User: The target is a WXG100 family type VII secretion protein from Ruminococcus, and the design is an 81-residue minibinder.

Target sequence: MSEHTIRAQTEHPEEAILAFSKELGEYVDTMSRLFLQLKQEHANMHDFWRGEQYDRFSAFLDATVADAVKQLKLLHAMEGDLARKAKLLREAQRQ

Starting binder: SIEEKKKEAVKKIKEILEEMKKEAKKLAKKMIIIFFVFDDVNFPHPSPDDDDPDVFDFDSDVISKLEKMLDALKKEFKSLP

The two are predicted to dock like this:
Amino acid sequence: MSEHTIRAQTEHPEEAILAFSKELGEYVDTMSRLFLQLKQEHANMHDFWRGEQYDRFSAFLDATVADAVKQLKLLHAMEGDLARKAKLLREAQRQ
Amino acid sequence: SIEEKKKEAVKKIKEILEEMKKEAKKLAKKMIIIFFVFDDVNFPHPSPDDDDPDVFDFDSDVISKLEKMLDALKKEFKSLP
Repeated sequence: MSEHTIRAQTEHPEEAILAFSKELGEYVDTMSRLFLQLKQEHANMHDFWRGEQYDRFSAFLDATVADAVKQLKLLHAMEGDLARKAKLLREAQRQ
Repeated sequence: SIEEKKKEAVKKIKEILEEMKKEAKKLAKKMIIIFFVFDDVNFPHPSPDDDDPDVFDFDSDVISKLEKMLDALKKEFKSLP
């Protein structure tokens, strides 16, 4: 089963790369939405949650979201790079 | 009550974090397959003047960093009363 999947992907590498680029774009979109939801829930918690442990969690969450946005931007750039590589491979195969 | 609001917030955060981790694991599995495709394919060699970035050094660290951040956030969340 796993060997069949790998062989099918290497028989049509430009299709496999393009499919993964699409999956990566969907992942970036989904994770961006989930981090926005997380920020909203955190903002709602400020109405009723207080204390040193909560303040530490809040600081950690803010830092994590900021770093996650940076990582998601890198993944978005990779999505574009993968699409370009798939096109190059497809054009080489036509020649 | 405040305790009910805290319980609901914990539930919502847990659900968001679990969905994030599920998405990260799903992509990581597909990334492993793509690495085998990259190793098996002879890409056309760009000329020395080609401006194309070298993305064959596909940085799986980005996804791994996201997974680590999610794990750390779950740990910090567990420390809440």

What is the site like?

Reply: It is a long, largely hydrophobic surface on the target's helices, covered by two binder helices and the loop between them. All structures and binding changes here are computational predictions, not lab measurements. Each round is compared with the parent, the best design so far.

User: What does K6F + D52L + D59N do to the starting binder?

Reply: Computed binding is essentially unchanged. Binder residue 6 keeps target Trp49 but trades Phe48 for Met45. The new Leu52 reaches target Met78, and Asn59 hydrogen-bonds to target Tyr27. Losses along the binder's first helix may offset these gains. The starting design remains the parent.

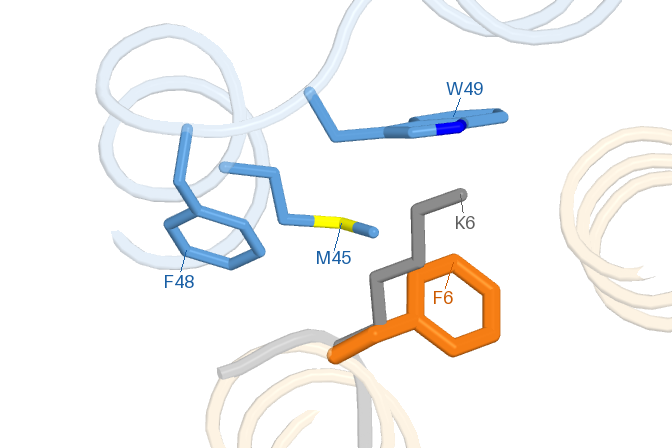
K6F beside target Met45, Phe48 and Trp49, with the old side chain gray, the new one orange and target residues blue. Dashes in these pictures mark polar contacts in a single prediction; the discussion ignores those that don't recur across predictions.

User: And V55I?

Reply: Predicted binding stays about level. Binder Val55, in the loop, only grazes target Asp81 and Lys85, and isoleucine finds no lasting partner, so little seems to be at stake. It is not kept.

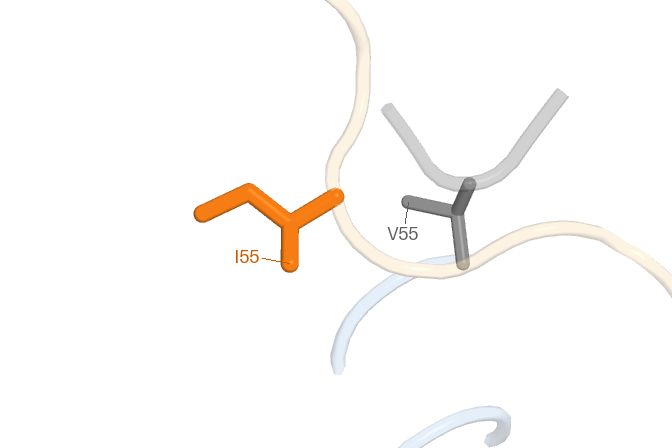
V55I, with the old binder overlaid on the new pose and no target residue near enough to draw.

User: What about K6L + F38L + E76L?

Reply: Computed binding holds steady, so the parent stays. The leucines at binder positions 6 and 38 keep their predecessors' partners. Binder residue 76 gives up a salt bridge to target Arg56 and contact with Phe60, keeps Phe57, and gains Trp49 and Gln53 as the pose shifts.

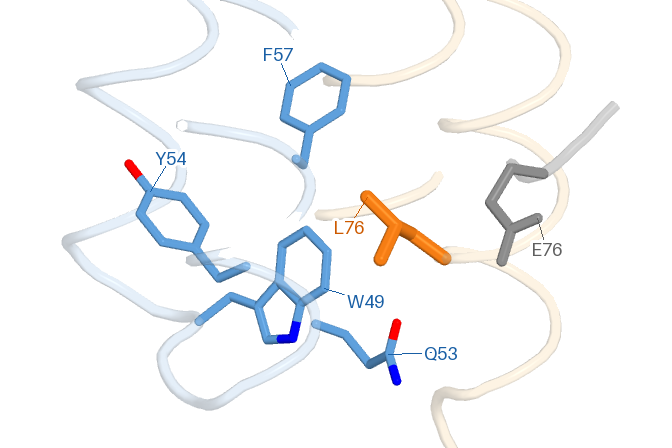
E76L near target Trp49, Gln53, Tyr54 and Phe57, with the old binder overlaid on the new pose.

User: How does E19D + I34E + L70Y fare?

Reply: Predicted binding is weaker, and the set is dropped. Binder Asp19 still meets target Leu34, while Tyr70 has no stable contact. Binder Ile34 lies against target Ala16 and Phe20, but glutamate retains only Phe20. A charge on that nonpolar patch is a plausible cost, though the other substitutions and a shifted pose cloud the cause.

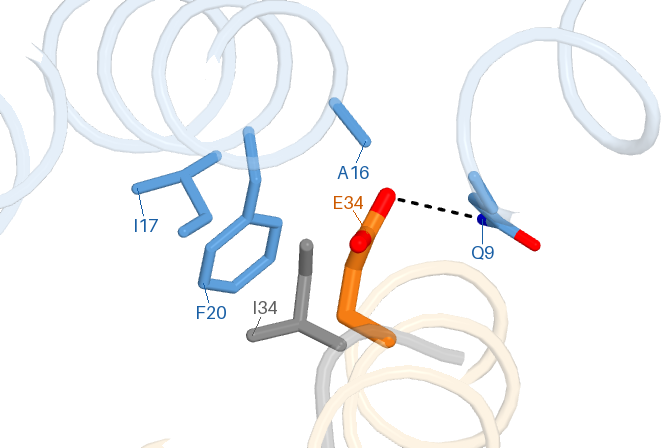
I34E with target Gln9, Ala16, Ile17 and Phe20.

User: What happens with A9G + L73A + E76L?

Reply: This combination is predicted to stabilize the complex and becomes the parent. Binder residue 9 loses target Phe48 and just brushes Met45, while residue 73 releases target Phe60 and Leu61 but keeps Phe57. The pose shifts, and binder Leu76 nestles among target Trp49, Gln53, Tyr54 and Phe57. The smaller side chains may let leucine settle into this aromatic patch. No substitution earns the credit alone, and E76L also appeared in a neutral set.

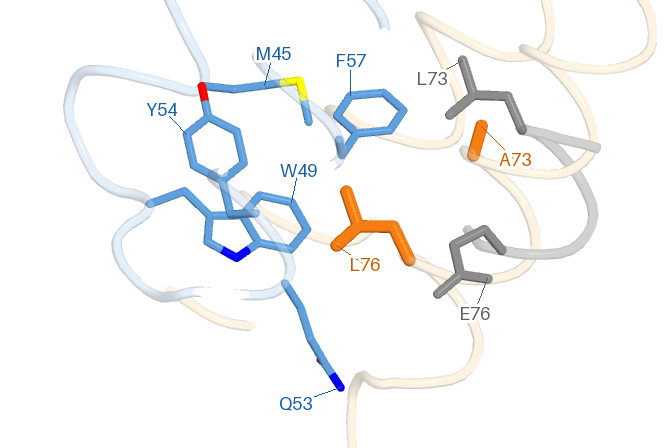
E76L and L73A near target Met45, Trp49, Gln53, Tyr54 and Phe57, with the old binder overlaid on the new pose.

User: On that parent, what does F58L do?

Reply: It makes no real difference to computed binding and is not adopted. Binder residue 58 moves from target Tyr27 to Leu74 and Leu75, while binder Asp59 gains a hydrogen bond to Tyr27. One hydrophobic contact apparently stands in for another.

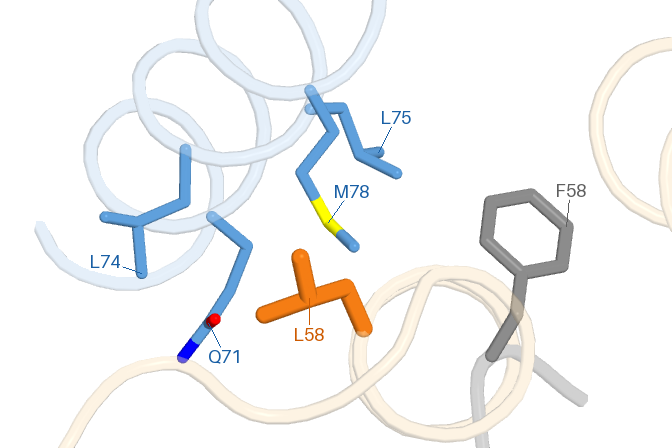
F58L near target Gln71, Leu74, Leu75 and Met78, with the old binder overlaid on the new pose.

User: And F43G + K68Q + L80I?

Reply: Predicted binding is much the same, leaving the parent in place. Binder residues 68 and 80 still touch target Phe60 and Trp49, respectively. Removing the ring of binder Phe43 loses target Lys85 and Leu89, which suggests those loop contacts are dispensable here.

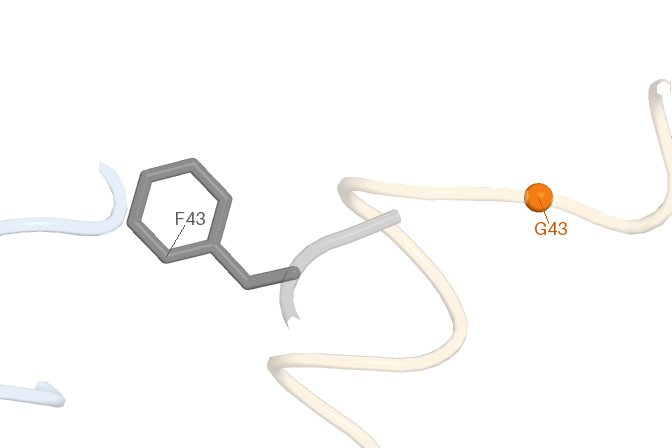
F43G, with the old binder overlaid on the new pose and no target residue within drawing range.

User: What comes of V10E + M20W + I33T?

Reply: Computed binding goes down sharply, so none is kept. Binder Met20 fits among target Met31, Leu34, Phe35 and Leu38; tryptophan loses both leucines and reaches toward Thr64 and Ala68. Binder residue 10 loses target Trp49, and residue 33 loses target Met1. The bulky ring or the new charge could be responsible, but their effects cannot be separated.

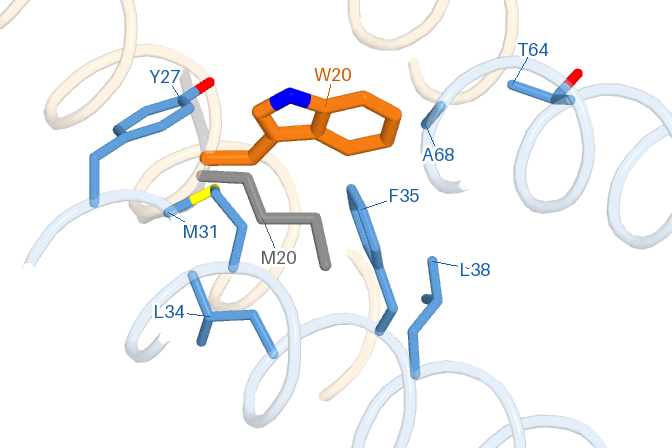
M20W among target Tyr27, Met31, Leu34, Phe35, Leu38, Thr64 and Ala68.

User: What about K6L by itself?

Reply: This is expected to be a weaker binder and is discarded. Like lysine, the binder's leucine touches target Phe48 and Trp49, although binder Val10 and Leu76 lose Trp49. The contacts offer no clear explanation, since K6L was tolerated in a combination on the earlier parent.

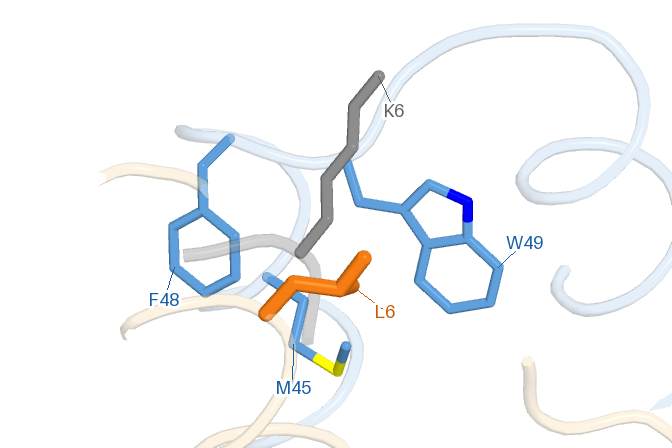
K6L beside target Met45, Phe48 and Trp49.

User: How about P44M + F58P + L76Y?

Reply: The set is predicted to destabilize the complex, and the parent stands. Binder Met44 and Pro58 have no persistent target contact, and proline may strain the second helix. Binder Tyr76 hydrogen-bonds to the backbone of target Phe57 and touches Phe60, but abandons Trp49, Gln53 and Tyr54. Either that move or the proline could contribute.

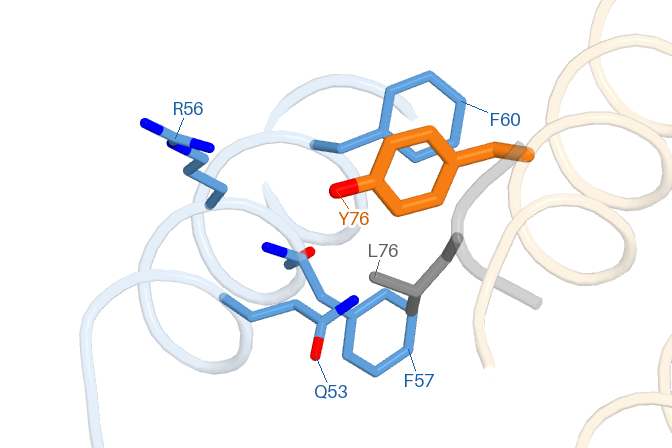
L76Y near target Gln53, Arg56, Phe57 and Phe60, with the old binder overlaid on the new pose.

User: What does K30I do?

Reply: Computed binding goes down, so lysine stays. Binder Lys30 lies against target Phe20 and forms a salt bridge with target Glu23. Isoleucine still touches the glutamate but cannot pair with its charge, and it loses Phe20. The position seems to suit a long chain with a positive tip.

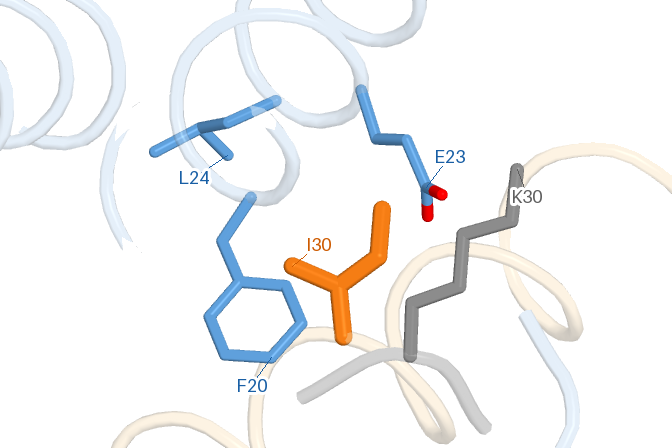
K30I with target Phe20, Glu23 and Leu24.

User: And K6Q + M20F + F36I?

Reply: Predicted binding is far weaker, and the parent is retained. Binder Gln6 keeps target Phe48 and Trp49, and Ile36 gains target Ile6. Phenylalanine at binder position 20 holds target Met31, Leu34 and Phe35 but loses Leu38. Both aromatics tried there accompany large drops, hinting that flexible methionine fits better, though neither was tried alone.

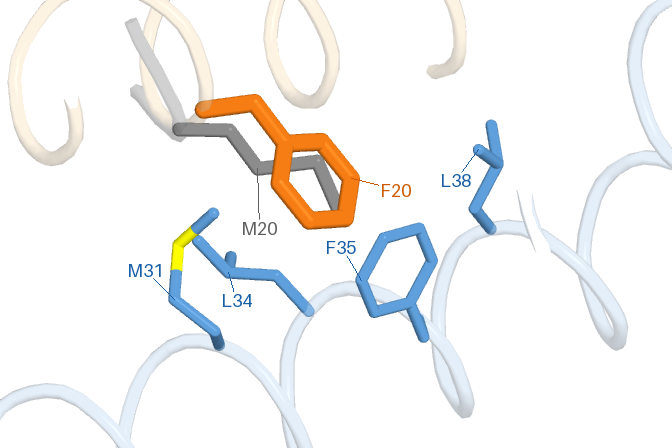
M20F among target Met31, Leu34, Phe35 and Leu38.

User: What happens with E23D?

Reply: It gives weaker predicted binding and is left behind. Binder Glu23 spans target Tyr27 and Thr30, whereas aspartate reaches only Tyr27. The charge is identical, so the shorter reach is a likely cause, perhaps along with aspartate's poorer fit in helices.

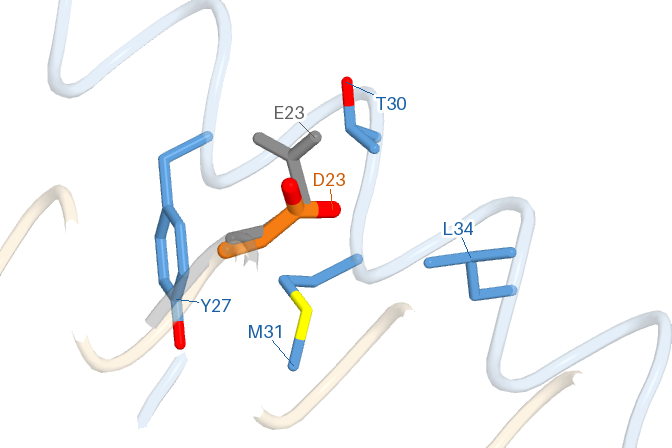
E23D near target Tyr27, Thr30, Met31 and Leu34.

User: What about I34F?

Reply: Computed binding goes up, making this the new parent. Binder residue 34 keeps target Ile17 and Phe20 and exchanges Ala16 for Leu82. Nearby, binder Phe35 gains target Met78, and binder Phe38 gains target Pro13 and Ala16, though some other contacts go. The larger ring probably fills this hydrophobic patch more fully, consistent with the drop in the set that put glutamate here.

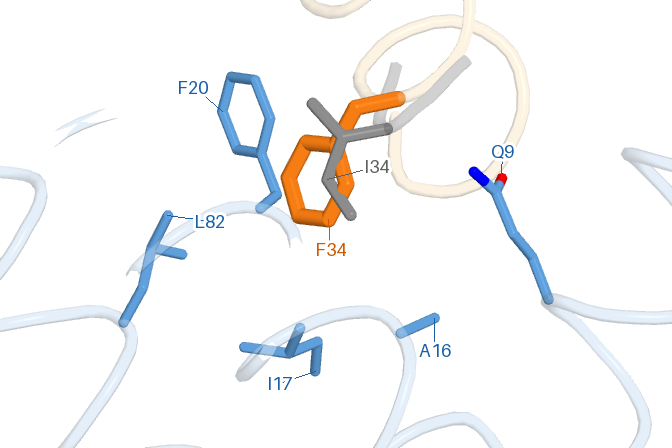
I34F with target Gln9, Ala16, Ile17, Phe20 and Leu82.

User: From there, how does I2W + A24G + A72P fare?

Reply: It is expected to be a much weaker binder and is not carried forward. Binder Trp2 rests against target Phe48, while residue 24 still only skims target Tyr27. The pose shifts, taking binder residue 72 from target Phe57 and Phe60 to Met31 and Phe35. Glycine and proline may both unsettle the helices.

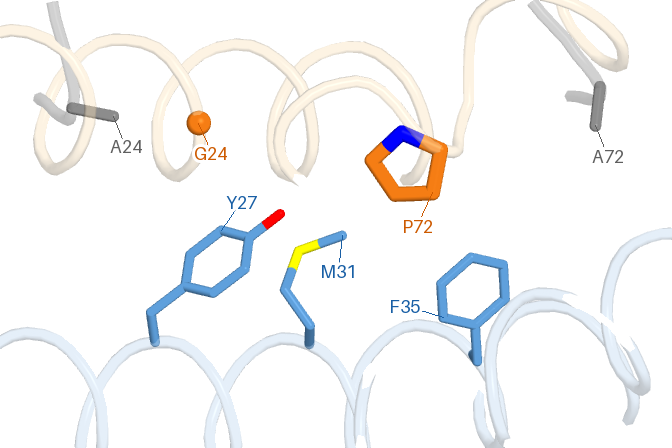
A72P and A24G near target Tyr27, Met31 and Phe35, with the old binder overlaid on the new pose.

User: And D50W?

Reply: Predicted binding is weaker, so aspartate remains. Binder Asp50 has no regular target partner, and tryptophan adds contact with target Met78. The contacts do not account for the decline.

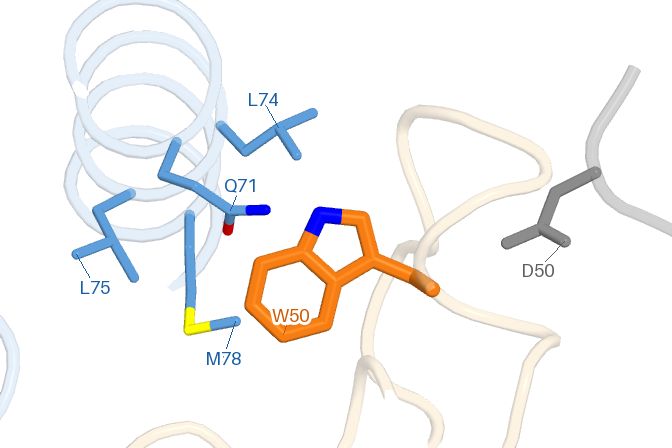
D50W near target Gln71, Leu74, Leu75 and Met78, with the old binder overlaid on the new pose.

User: What does I33S + F43W + A72W do?

Reply: It is predicted to destabilize the complex greatly and is set aside. Binder residue 33 nearly loses target Met1. Binder Trp43 keeps target Leu82 and trades Lys85 for Phe20 and Met78. Binder Trp72 adds target Arg56, but neighbouring Ala73 loses target Phe57. The big rings may displace existing packing, though neither is tested separately.

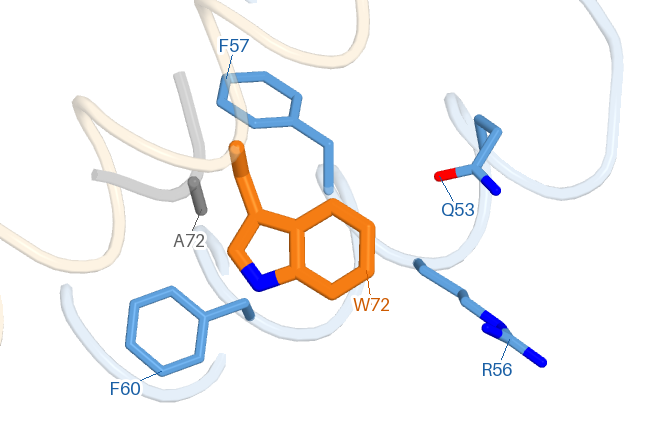
A72W with target Gln53, Arg56, Phe57 and Phe60.

User: How about V10M + I13M + F56H?

Reply: Computed binding goes down steeply, and the parent is unchanged. Both binder methionines keep the old contacts, with residue 10 adding target Met45 and residue 13 adding target His42 and Phe57. Binder residue 56, however, loses target Gln71, Leu74 and Leu75. Losing that hydrophobic cover could explain the fall, as could crowding by the methionines.

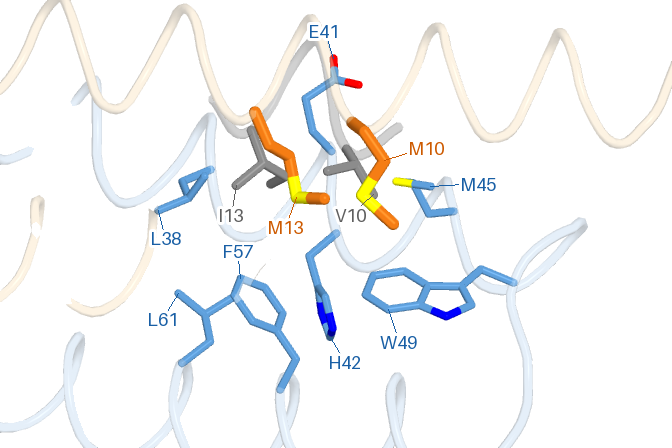
I13M and V10M among target Leu38, Glu41, His42, Met45, Trp49, Phe57 and Leu61.

User: Which design is best overall?

Reply: The one carrying A9G + I34F + L73A + E76L. Its predicted binding is stronger than the starting design's, and its interface is modelled with confidence.

Final binder: SIEEKKKEGVKKIKEILEEMKKEAKKLAKKMIIFFFVFDDVNFPHPSPDDDDPDVFDFDSDVISKLEKMLDAAKKLFKSLP

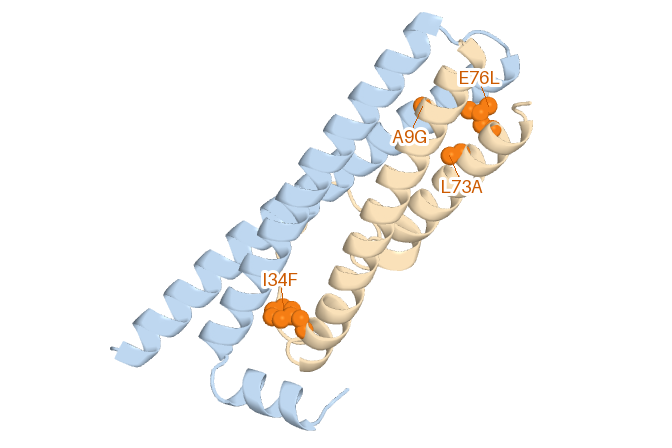
The whole final complex, with the target pale blue, the binder pale orange and side chains that differ from the start as orange spheres.

User: So what does this target want from a binder?

Reply: The predictions favor well-fitted hydrophobic side chains, with long charged ones at particular spots. Single substitutions give the clearest evidence. They favor binder Phe34 against target Ile17, Phe20 and Leu82; binder Lys30 paired with target Glu23; binder Glu23 reaching target Tyr27 and Thr30; and lysine over leucine at binder position 6, beside target Phe48 and Trp49. Binder position 58 accepts phenylalanine or leucine.

Combined substitutions give more tentative support to binder Leu76 against target Trp49 and Phe57, together with small residues at binder positions 9, 72 and 73. They also favor keeping binder Met20 among target Met31, Leu34, Phe35 and Leu38, and binder Phe56 against target Leu74 and Leu75.

The predictions argue against charge on the nonpolar patches, prolines in the binder's second helix, and large rings at binder positions 20, 50 and 72. An added contact does not by itself mean stronger computed binding.